# Designing a minibinder for a Rhizopus lectin domain

The target is a ricin B lectin domain-containing protein from Rhizopus.

Target sequence: MEHNRLFYIRQIGDDGKKYVGVTSNSSQINSHLTVEPKKANDYDGKQVWYFDDNNQLVNVFTGHLIGYDNSDPGLPGVPVLMQKPNERSPEFQWAYDTNTKRIYNKVKGQDAEWWPHYQNDRAYIVVKKGAHQDPNWDKFEIIYKNK

Starting binder sequence: MELTPEEQAEMERIMEPIFDVVDQLIADFRAKYGSSDEMNELFNRLLERLREVLREELKPEILARNQ

Predicted complex (target, then binder):
């Protein structure tokens, strides 16, 4: 992955037209990452991402890092927006495997791969090991923006 | 007056590279000076105002070209 280069994150599965983003500029920890159609004409950066020099995934709109919420003992860790954008802990480091096309946490590895969770008419990212009838369900494409 | 789909696509072609540059400047600023919620709110207000100004300036020019 190229650092400090802007990109979209597209879910390959489902209808192939969903992108990872955020819906809130909340300063609170635990804001979920959304999976929604591309929001053309908004130009607010909610669906735009980059890896910083420390492999931390940053949202352009919020300026927040992506953390790993493990505070709910009944729910597996969830990638969430974190208010500490300068945090350098390895638990805030994510990676993209170009062979498997999966996004994973560098500390937890395959135990924390991104999984689109569709509930009702909403979709957000969780971490989960599992299977889906669509073999591309939890695969993502990194689409770099032009300079 | 509402833009046609072709006119909307033309506006997007003009605006997208501008916001690519601005988004990259924001990322570069964060890399050099760090990030804070206060600065990120200022960036978001700047982006909102830039969108509004560009749409106001481009819309009549795009409509005039198609008359």
């Amino acid at each position: 992955m190229e650092h400090n280069r802007l990109f979209y994150i597209r879910q390959i599965g489902d209808d192939g037209k969903k992108y990872v983003g955020v819906t809130s500029n909340s300063s609170q920890i635990n804001s979920h990452l959304t999976v929604e159609p591309k929001k053309a004409n908004d130009y607010d950066g909610k669906q735009v991402w980059y890896f910083d020099d420390n492999n931390q995934l940053v949202n352009v709109f919020t300026g927040h890092l992506i953390g790993y919420d493990n505070s709910d003992p009944g729910l597996p860790g969830v990638p969430v927006l974190m208010q500490k954008p300068n945090e350098r802990s390895p638990e805030f480091q994510w990676a993209y495997d170009t062979n498997t096309k999966r996004i994973y946490n560098k500390v937890k590895g395959q135990d924390a791969e991104w999984w689109p969770h569709y509930q009702n008419d909403r979709a957000y990212i969780v971490v989960k090991k599992g299977a889906h009838q669509d073999p591309n369900w939890d695969k993502f494409e990194i689409i770099y923006k032009n300079k | 007056m509402e833009l046609t789909p072709e006119e909307q696509a033309e506006m997007e072609r003009i605006m997208e590279p501008i916001f690519d540059v601005v988004d990259q400047l924001i990322a570069d600023f964060r890399a050099k000076y760090g990030s804070s919620d206060e600065m990120n709110e200022l960036f978001n207000r700047l982006l909102e105002r830039l969108r509004e100004v560009l749409r106001e300036e481009l819309k009549p020019e795009i409509l005039a070209r198609n008359q």

Every structure and change in binding described here comes from computation rather than measurement.

## Around the target's Leu6 and Tyr43

Round 1 mutates the binder with Q8R, Q24Y, R51L and R55F. Gln8 grazes target Asn41, Gln24 touches target Leu6, and Gln24, Arg51 and Arg55 hydrogen-bond to the target backbone at Asn4, Asp42 and Asn41, respectively. Predicted binding is reduced, so the starting design remains the baseline, the best design so far. Tyr24 finds new partners, including target Arg5 and Lys147, but those three hydrogen bonds disappear, which may outweigh the gain.

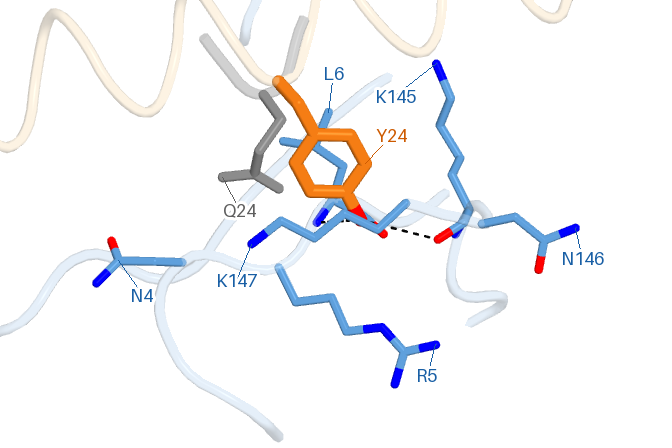
Q24Y near target Asn4, Leu6 and Lys147, with the old side chain gray, the new one orange and target residues blue. The close-ups each come from a single predicted structure, whose polar contacts are dashed; only those that persist from model to model count as bonds in the text.

Round 2 tries D23M, L25E and M39A. Asp23 lies against target Leu6 and Val60 and forms a salt bridge with Lys145; the other two make no lasting target contact. The calculation strongly favors the variant, which becomes the baseline. Met23 spreads across target Tyr43, Asp44, Gly45, Val48 and Val60, while binder Glu16 picks up a bridge to Lys145. A flexible, nonpolar chain probably suits this largely hydrophobic patch better than a carboxylate, though D23M is not tested alone.

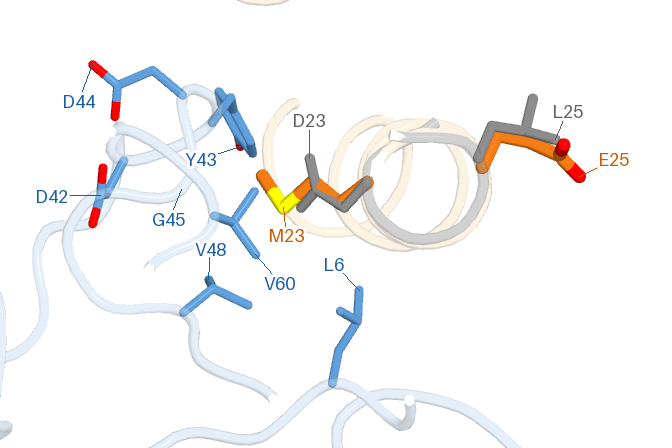
D23M and L25E, with target Tyr43, Val48 and Val60.

Round 3 combines M15I, Q24K and D28T. Met15 rests on target Tyr43, Gln24 contacts target Leu6 and the Asn4 backbone, and Asp28 hydrogen-bonds to Asn4. The result is inferior by the score. Ile15 keeps its contact, but Lys24 leaves Leu6 and Thr28 releases Asn4, possibly loosening this edge.

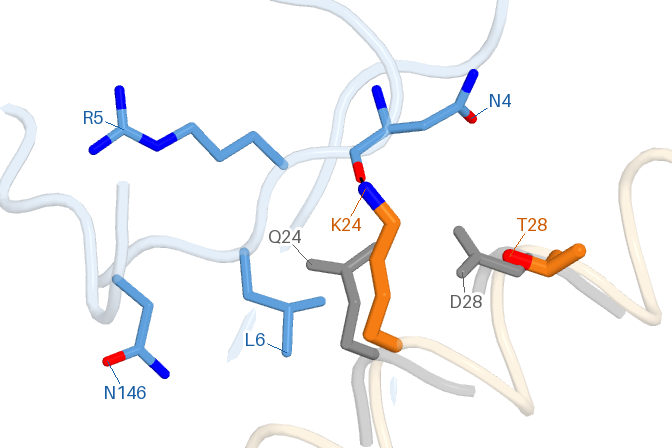
Q24K and D28T near target Asn4 and Leu6.

Round 4 brings D20E, D28E, R30Q and R51V, at residues touching target Lys145, Asn4, the Val60 backbone and Tyr43, respectively. Together they are expected to reduce affinity. Most of those contacts survive, but Glu28 misses Asn4, binder Glu16 loses its salt bridge, and Met23 slips off target Tyr43 and Asp44. These small losses may add up.

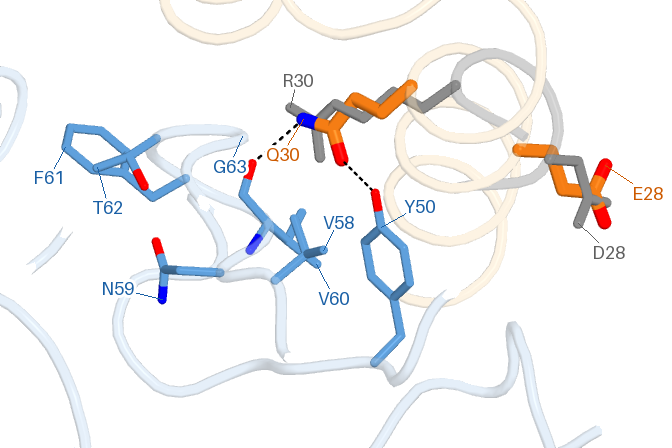
R30Q and D28E, with target Tyr50 and Val60.

In round 5, M15F and F19R replace two residues resting on target Tyr43, and Q24F replaces the partner of target Asn4 and Leu6. Predicted binding falls sharply. Phe24 packs on Leu6, Asn146 and Lys147 but cannot hydrogen-bond to Asn4, and neither Phe15 nor Arg19 holds Tyr43. Uncovering that aromatic ring is a likely cost.

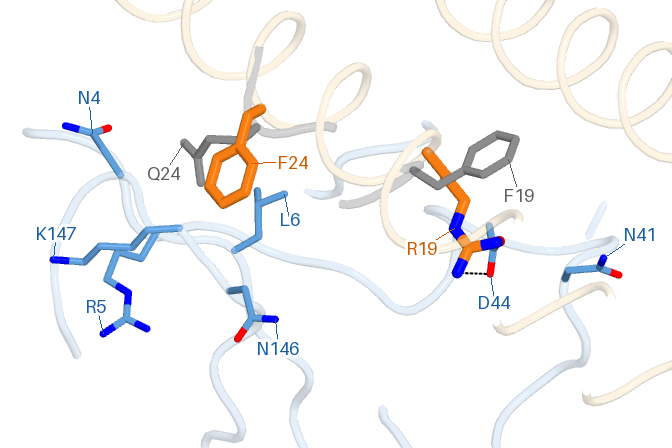
Q24F and F19R, with target Asn4, Leu6 and Asn41.

## The target's Tyr50, Phe61 and Lys145

Round 6 pairs A27F with D37A. Ala27 sits against target Tyr50, while Asp37 has no stable partner in this baseline. The pair is strongly disfavored by the calculation, and no reliable binding arrangement emerges. A phenyl ring may be too bulky for the space alanine occupies, although there are no contacts to confirm this.

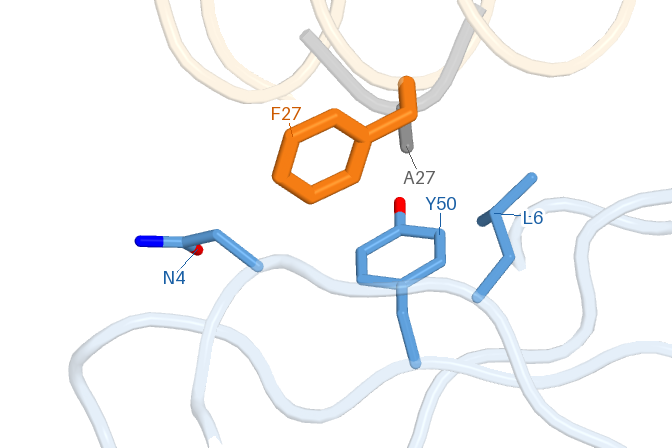
A27F beside target Asn4, Leu6 and Tyr50.

Round 7 makes M15Y, A31L and G34Q. Met15 leans on target Tyr43, while Ala31 and the loop residue Gly34 just brush target Asn4 and Asn86, respectively. The set is predicted to destabilize the complex. Tyr15 retains Tyr43, Leu31 packs on target Asn4 and Asp53, and binder Arg55 loses its bond to target Asn41. Placing leucine against polar groups may bring little benefit, but the contacts give no clear explanation.

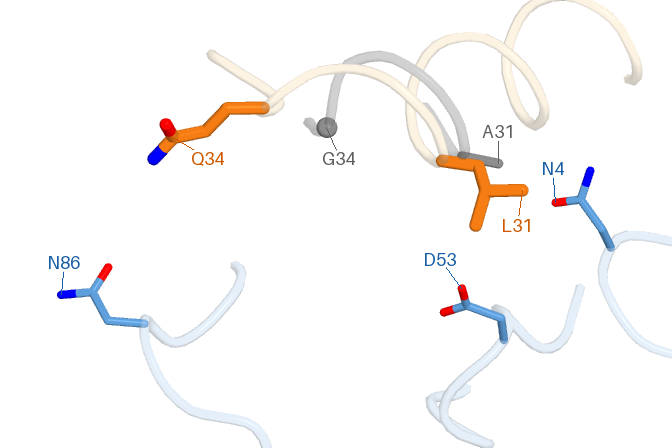
A31L and G34Q near target Asn4, Asp53 and Asn86.

Round 8 introduces L42S and N44R in the binder's second helix. Leu42 has no regular target partner; Asn44 packs on target Phe61 and hydrogen-bonds to its backbone. Predicted binding is improved, and both mutations join the baseline. Arg44 preserves the Phe61 contacts and also bonds to target Ser26. Arginine's long stem can lie against a ring while its tip donates hydrogen bonds, a plausible benefit here, though Ser42 may contribute indirectly.

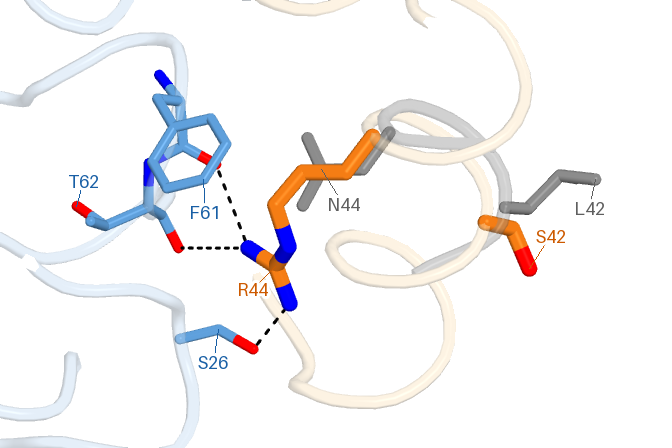
N44R and L42S, with target Ser26, Phe61 and Thr62.

Round 9 applies E16Y and D20G to the two acids that form salt bridges with target Lys145. Predicted binding is essentially unchanged, and the baseline stays. Tyr16 packs along the lysine, which Gly20 hardly reaches. Either the bridges are worth little, as is common near solvent, or the tyrosine compensates.

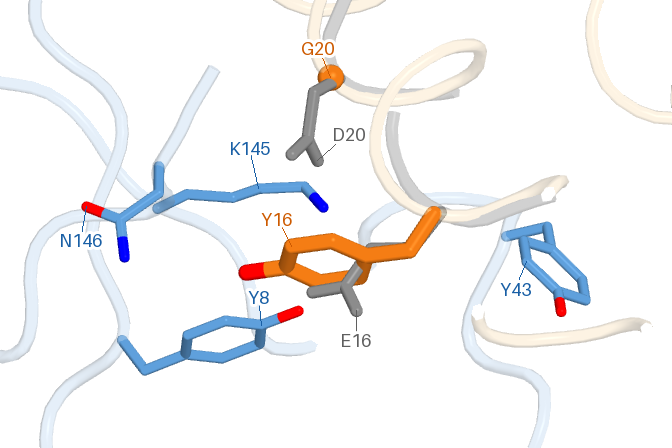
E16Y and D20G near target Tyr43 and Lys145.

## The binder's first helix

Round 10 tests E12S, A27V, L46F and R51E. Glu12 bonds to target Tyr43 through its own backbone, Ala27 touches target Tyr50, Leu46 has no steady target contact, and Arg51 skims target Asn41 and Tyr43. This variant is superior by the score, and all four mutations carry forward. Ser12 hydrogen-bonds to Tyr43, Glu51 packs on it, and Val27 contacts both Asn4 and Tyr50; Phe46 stays off the target. Snugger packing may be responsible, offsetting the lost bond between binder Asp28 and target Asn4.

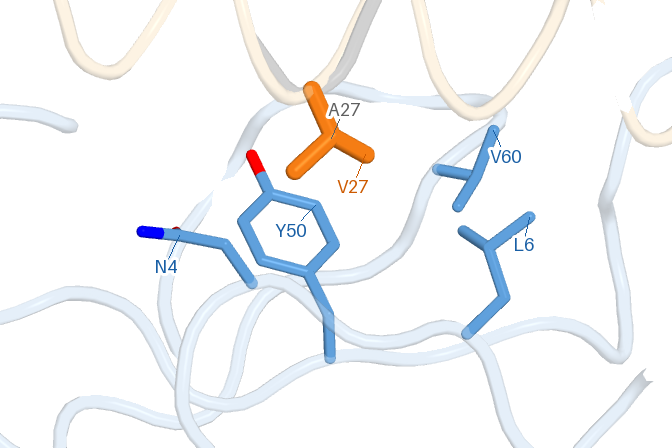
A27V among target Asn4, Leu6, Tyr50 and Val60.

Round 11 makes S12I and V27S, changing a hydrogen-bond partner of target Tyr43 and the residue against target Asn4 and Tyr50. A large reduction in affinity is expected. Ile12 only brushes Tyr43, and Ser27 keeps Tyr50 alone. Both the lost hydrogen bond and the smaller, polar side chain at 27 could matter.

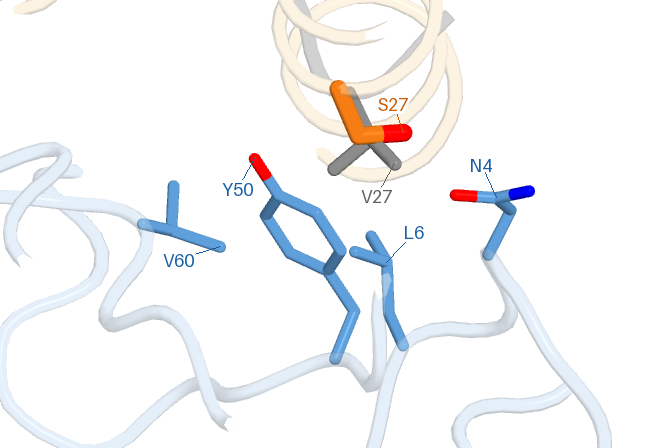
V27S beside target Asn4 and Tyr50.

Round 12 combines M23L, Q24I and R30Q. Met23 now covers target Leu6, Tyr43, Gly45, Val48 and Val60; Gln24 bonds to the target's Asn4 backbone, and Arg30 to its Tyr50 and Val60 backbone. The variant is far inferior by the score. Leu23 touches only Val60, and both backbone bonds vanish. Leucine is hydrophobic too, so methionine's reach and flexibility seem to matter, although the lost bonds may share the blame.

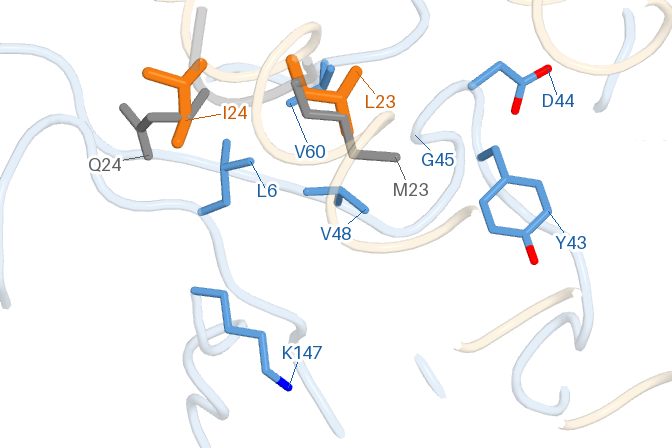
M23L and Q24I near target Leu6, Val48 and Val60.

Round 13 tries D20A, V27R and R30Q, at residues contacting target Lys145, Asn4 with Tyr50, and Tyr50 with Val60, respectively. Predicted binding is greatly reduced, with no trustworthy placement of the binder. Since Asp20 is replaceable in round 9, crowding by Arg27 is a likelier cause, echoing Phe27; Gln30 may add to it.

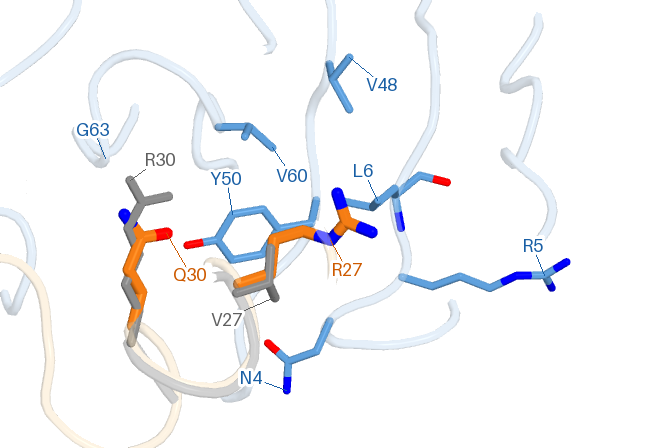
V27R and R30Q laid onto the earlier design's pose, near target Leu6, Tyr50 and Val60.

Round 14 makes E16L, D20E, V27T and A31Y. The two acids pair with target Lys145, Val27 meets target Asn4 and Tyr50, and Ala31 grazes target Asn4 and Asp53. The calculation disfavors the combination. Each new residue finds contacts, yet Leu16 gives up a salt bridge and binder Met23 loses target Leu6, Tyr43 and Gly45. Added packing at the edges apparently fails to make up for this.

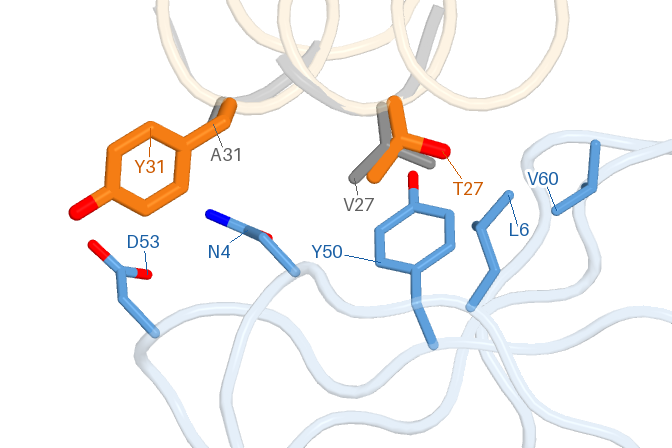
V27T and A31Y near target Asn4, Tyr50 and Asp53.

## Along the target's Val60 to Gly63

Round 15 pairs S35N with R65A. Ser35, in the binder's loop, bonds to the target's Gly63 backbone and, through its own backbone, to Asn86; Arg65 has no lasting partner. Predicted binding is about the same, so neither is kept. Asn35 retains only the Gly63 bond, suggesting that the Asn86 bond contributes little.

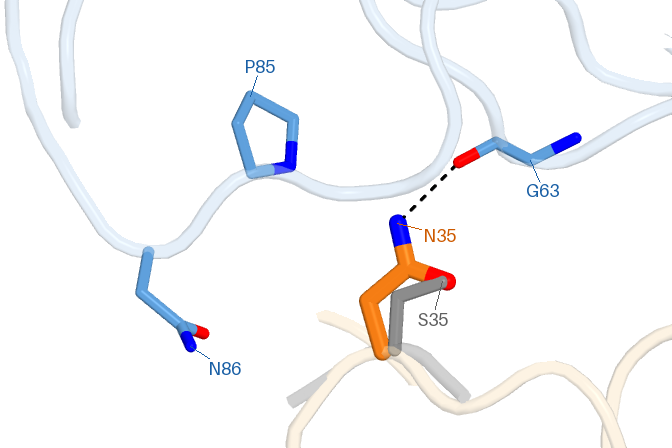
S35N beside target Gly63, Pro85 and Asn86.

Round 16 replaces three arginines with R30K, R44F and R55E. Arg30 bonds to target Tyr50 and Val60, Arg44 to the target backbone at Phe61 and Thr62, and Arg55 to target Asn41. The changes are predicted to destabilize the complex severely. Lys30 scarcely touches the target, Phe44 packs on Ser26 and Phe61 without bonding, and Glu55 switches to Tyr43. The missing backbone hydrogen bonds probably weigh heavily.

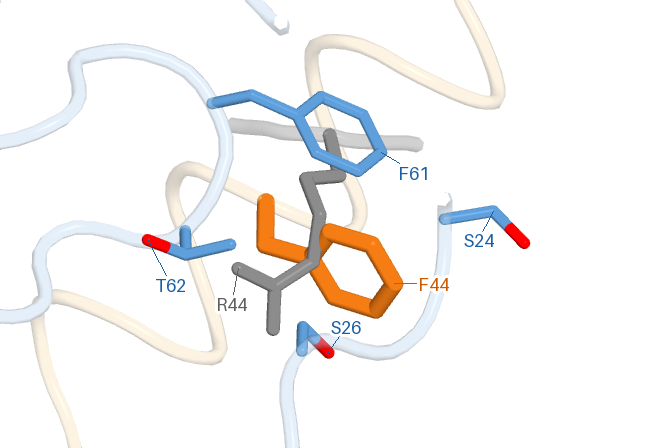
R44F near target Ser26, Phe61 and Thr62.

Round 17 brings M15Y, F19A, R30Q and R44K. Met15 and Phe19 lie on target Tyr43, while both arginines grip the target backbone from Val60 to Thr62. The calculation strongly disfavors this set. Tyr15 and the much smaller Ala19 still touch Tyr43, but neither Gln30 nor Lys44 bonds to the backbone. Lysine preserves the charge, so arginine's broad hydrogen-bonding tip may be what counts.

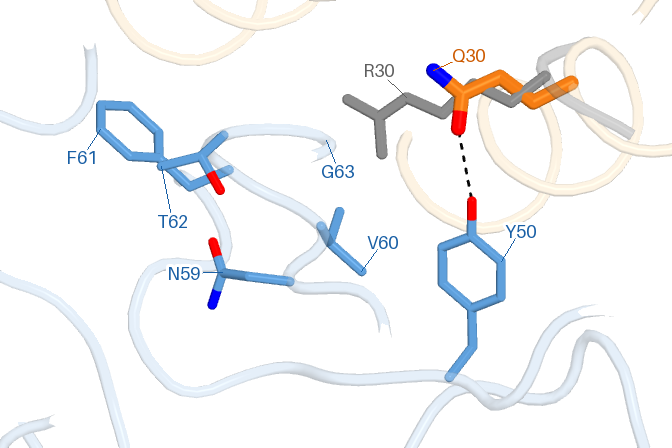
R30Q near target Tyr50 and Val60.

Round 18 tests E16R, V27T, S35R and R55E, at residues touching target Lys145, Asn4 with Tyr50, Gly63 with Asn86, and Asn41, respectively. Affinity is expected to drop. Arg35 adds packing on target Leu65, but Arg16 sits near the like-charged target Lys38 and Lys145, and Glu55 loses the Asn41 bond. Binder Met23 sheds the same contacts as in round 14, hinting that Thr27 unsettles it.

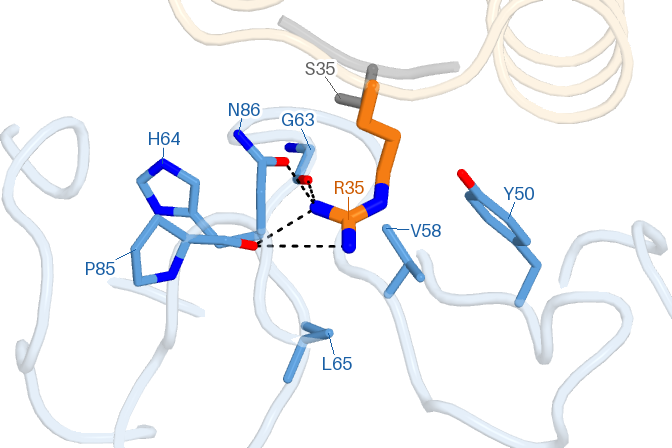
S35R near target Gly63, Leu65 and Asn86.

## The whole interface

The best design is the round 10 variant, which includes the mutations from rounds 2 and 8. Its modelled interface is confident, and its predicted binding is greatly improved over the start.

Final binder sequence: MELTPEEQAEMSRIMEPIFDVVMQEIVDFRAKYGSSDEANESFRRFLERLEEVLREELKPEILARNQ

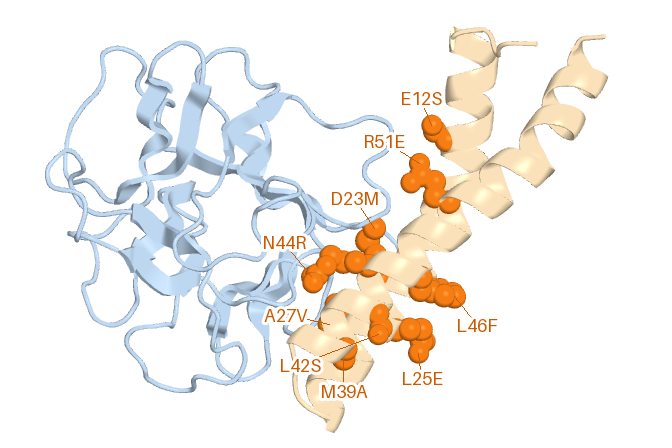
The final complex, with the target pale blue, the binder pale orange and side chains that differ from the start as orange spheres.

Although mutations are always tested in groups, the predictions favor a consistent pattern. Binder position 23 suits a long, flexible hydrophobic chain, methionine, spanning target Leu6, Tyr43, Val48 and Val60. Position 27 suits a compact nonpolar one, valine, against target Asn4 and Tyr50. Binder Met15 and Phe19 cover target Tyr43, with Ser12 and Glu51 alongside. Arginines at binder 30 and 44 and glutamine at 24 supply hydrogen bonds to the target backbone. The acids facing target Lys145 and the serine at binder 35 appear more negotiable.

The predictions argue against bulky or polar side chains at binder 27, positive charge at 16, uncovering target Tyr43, and trading backbone hydrogen bonds for extra packing at the rim.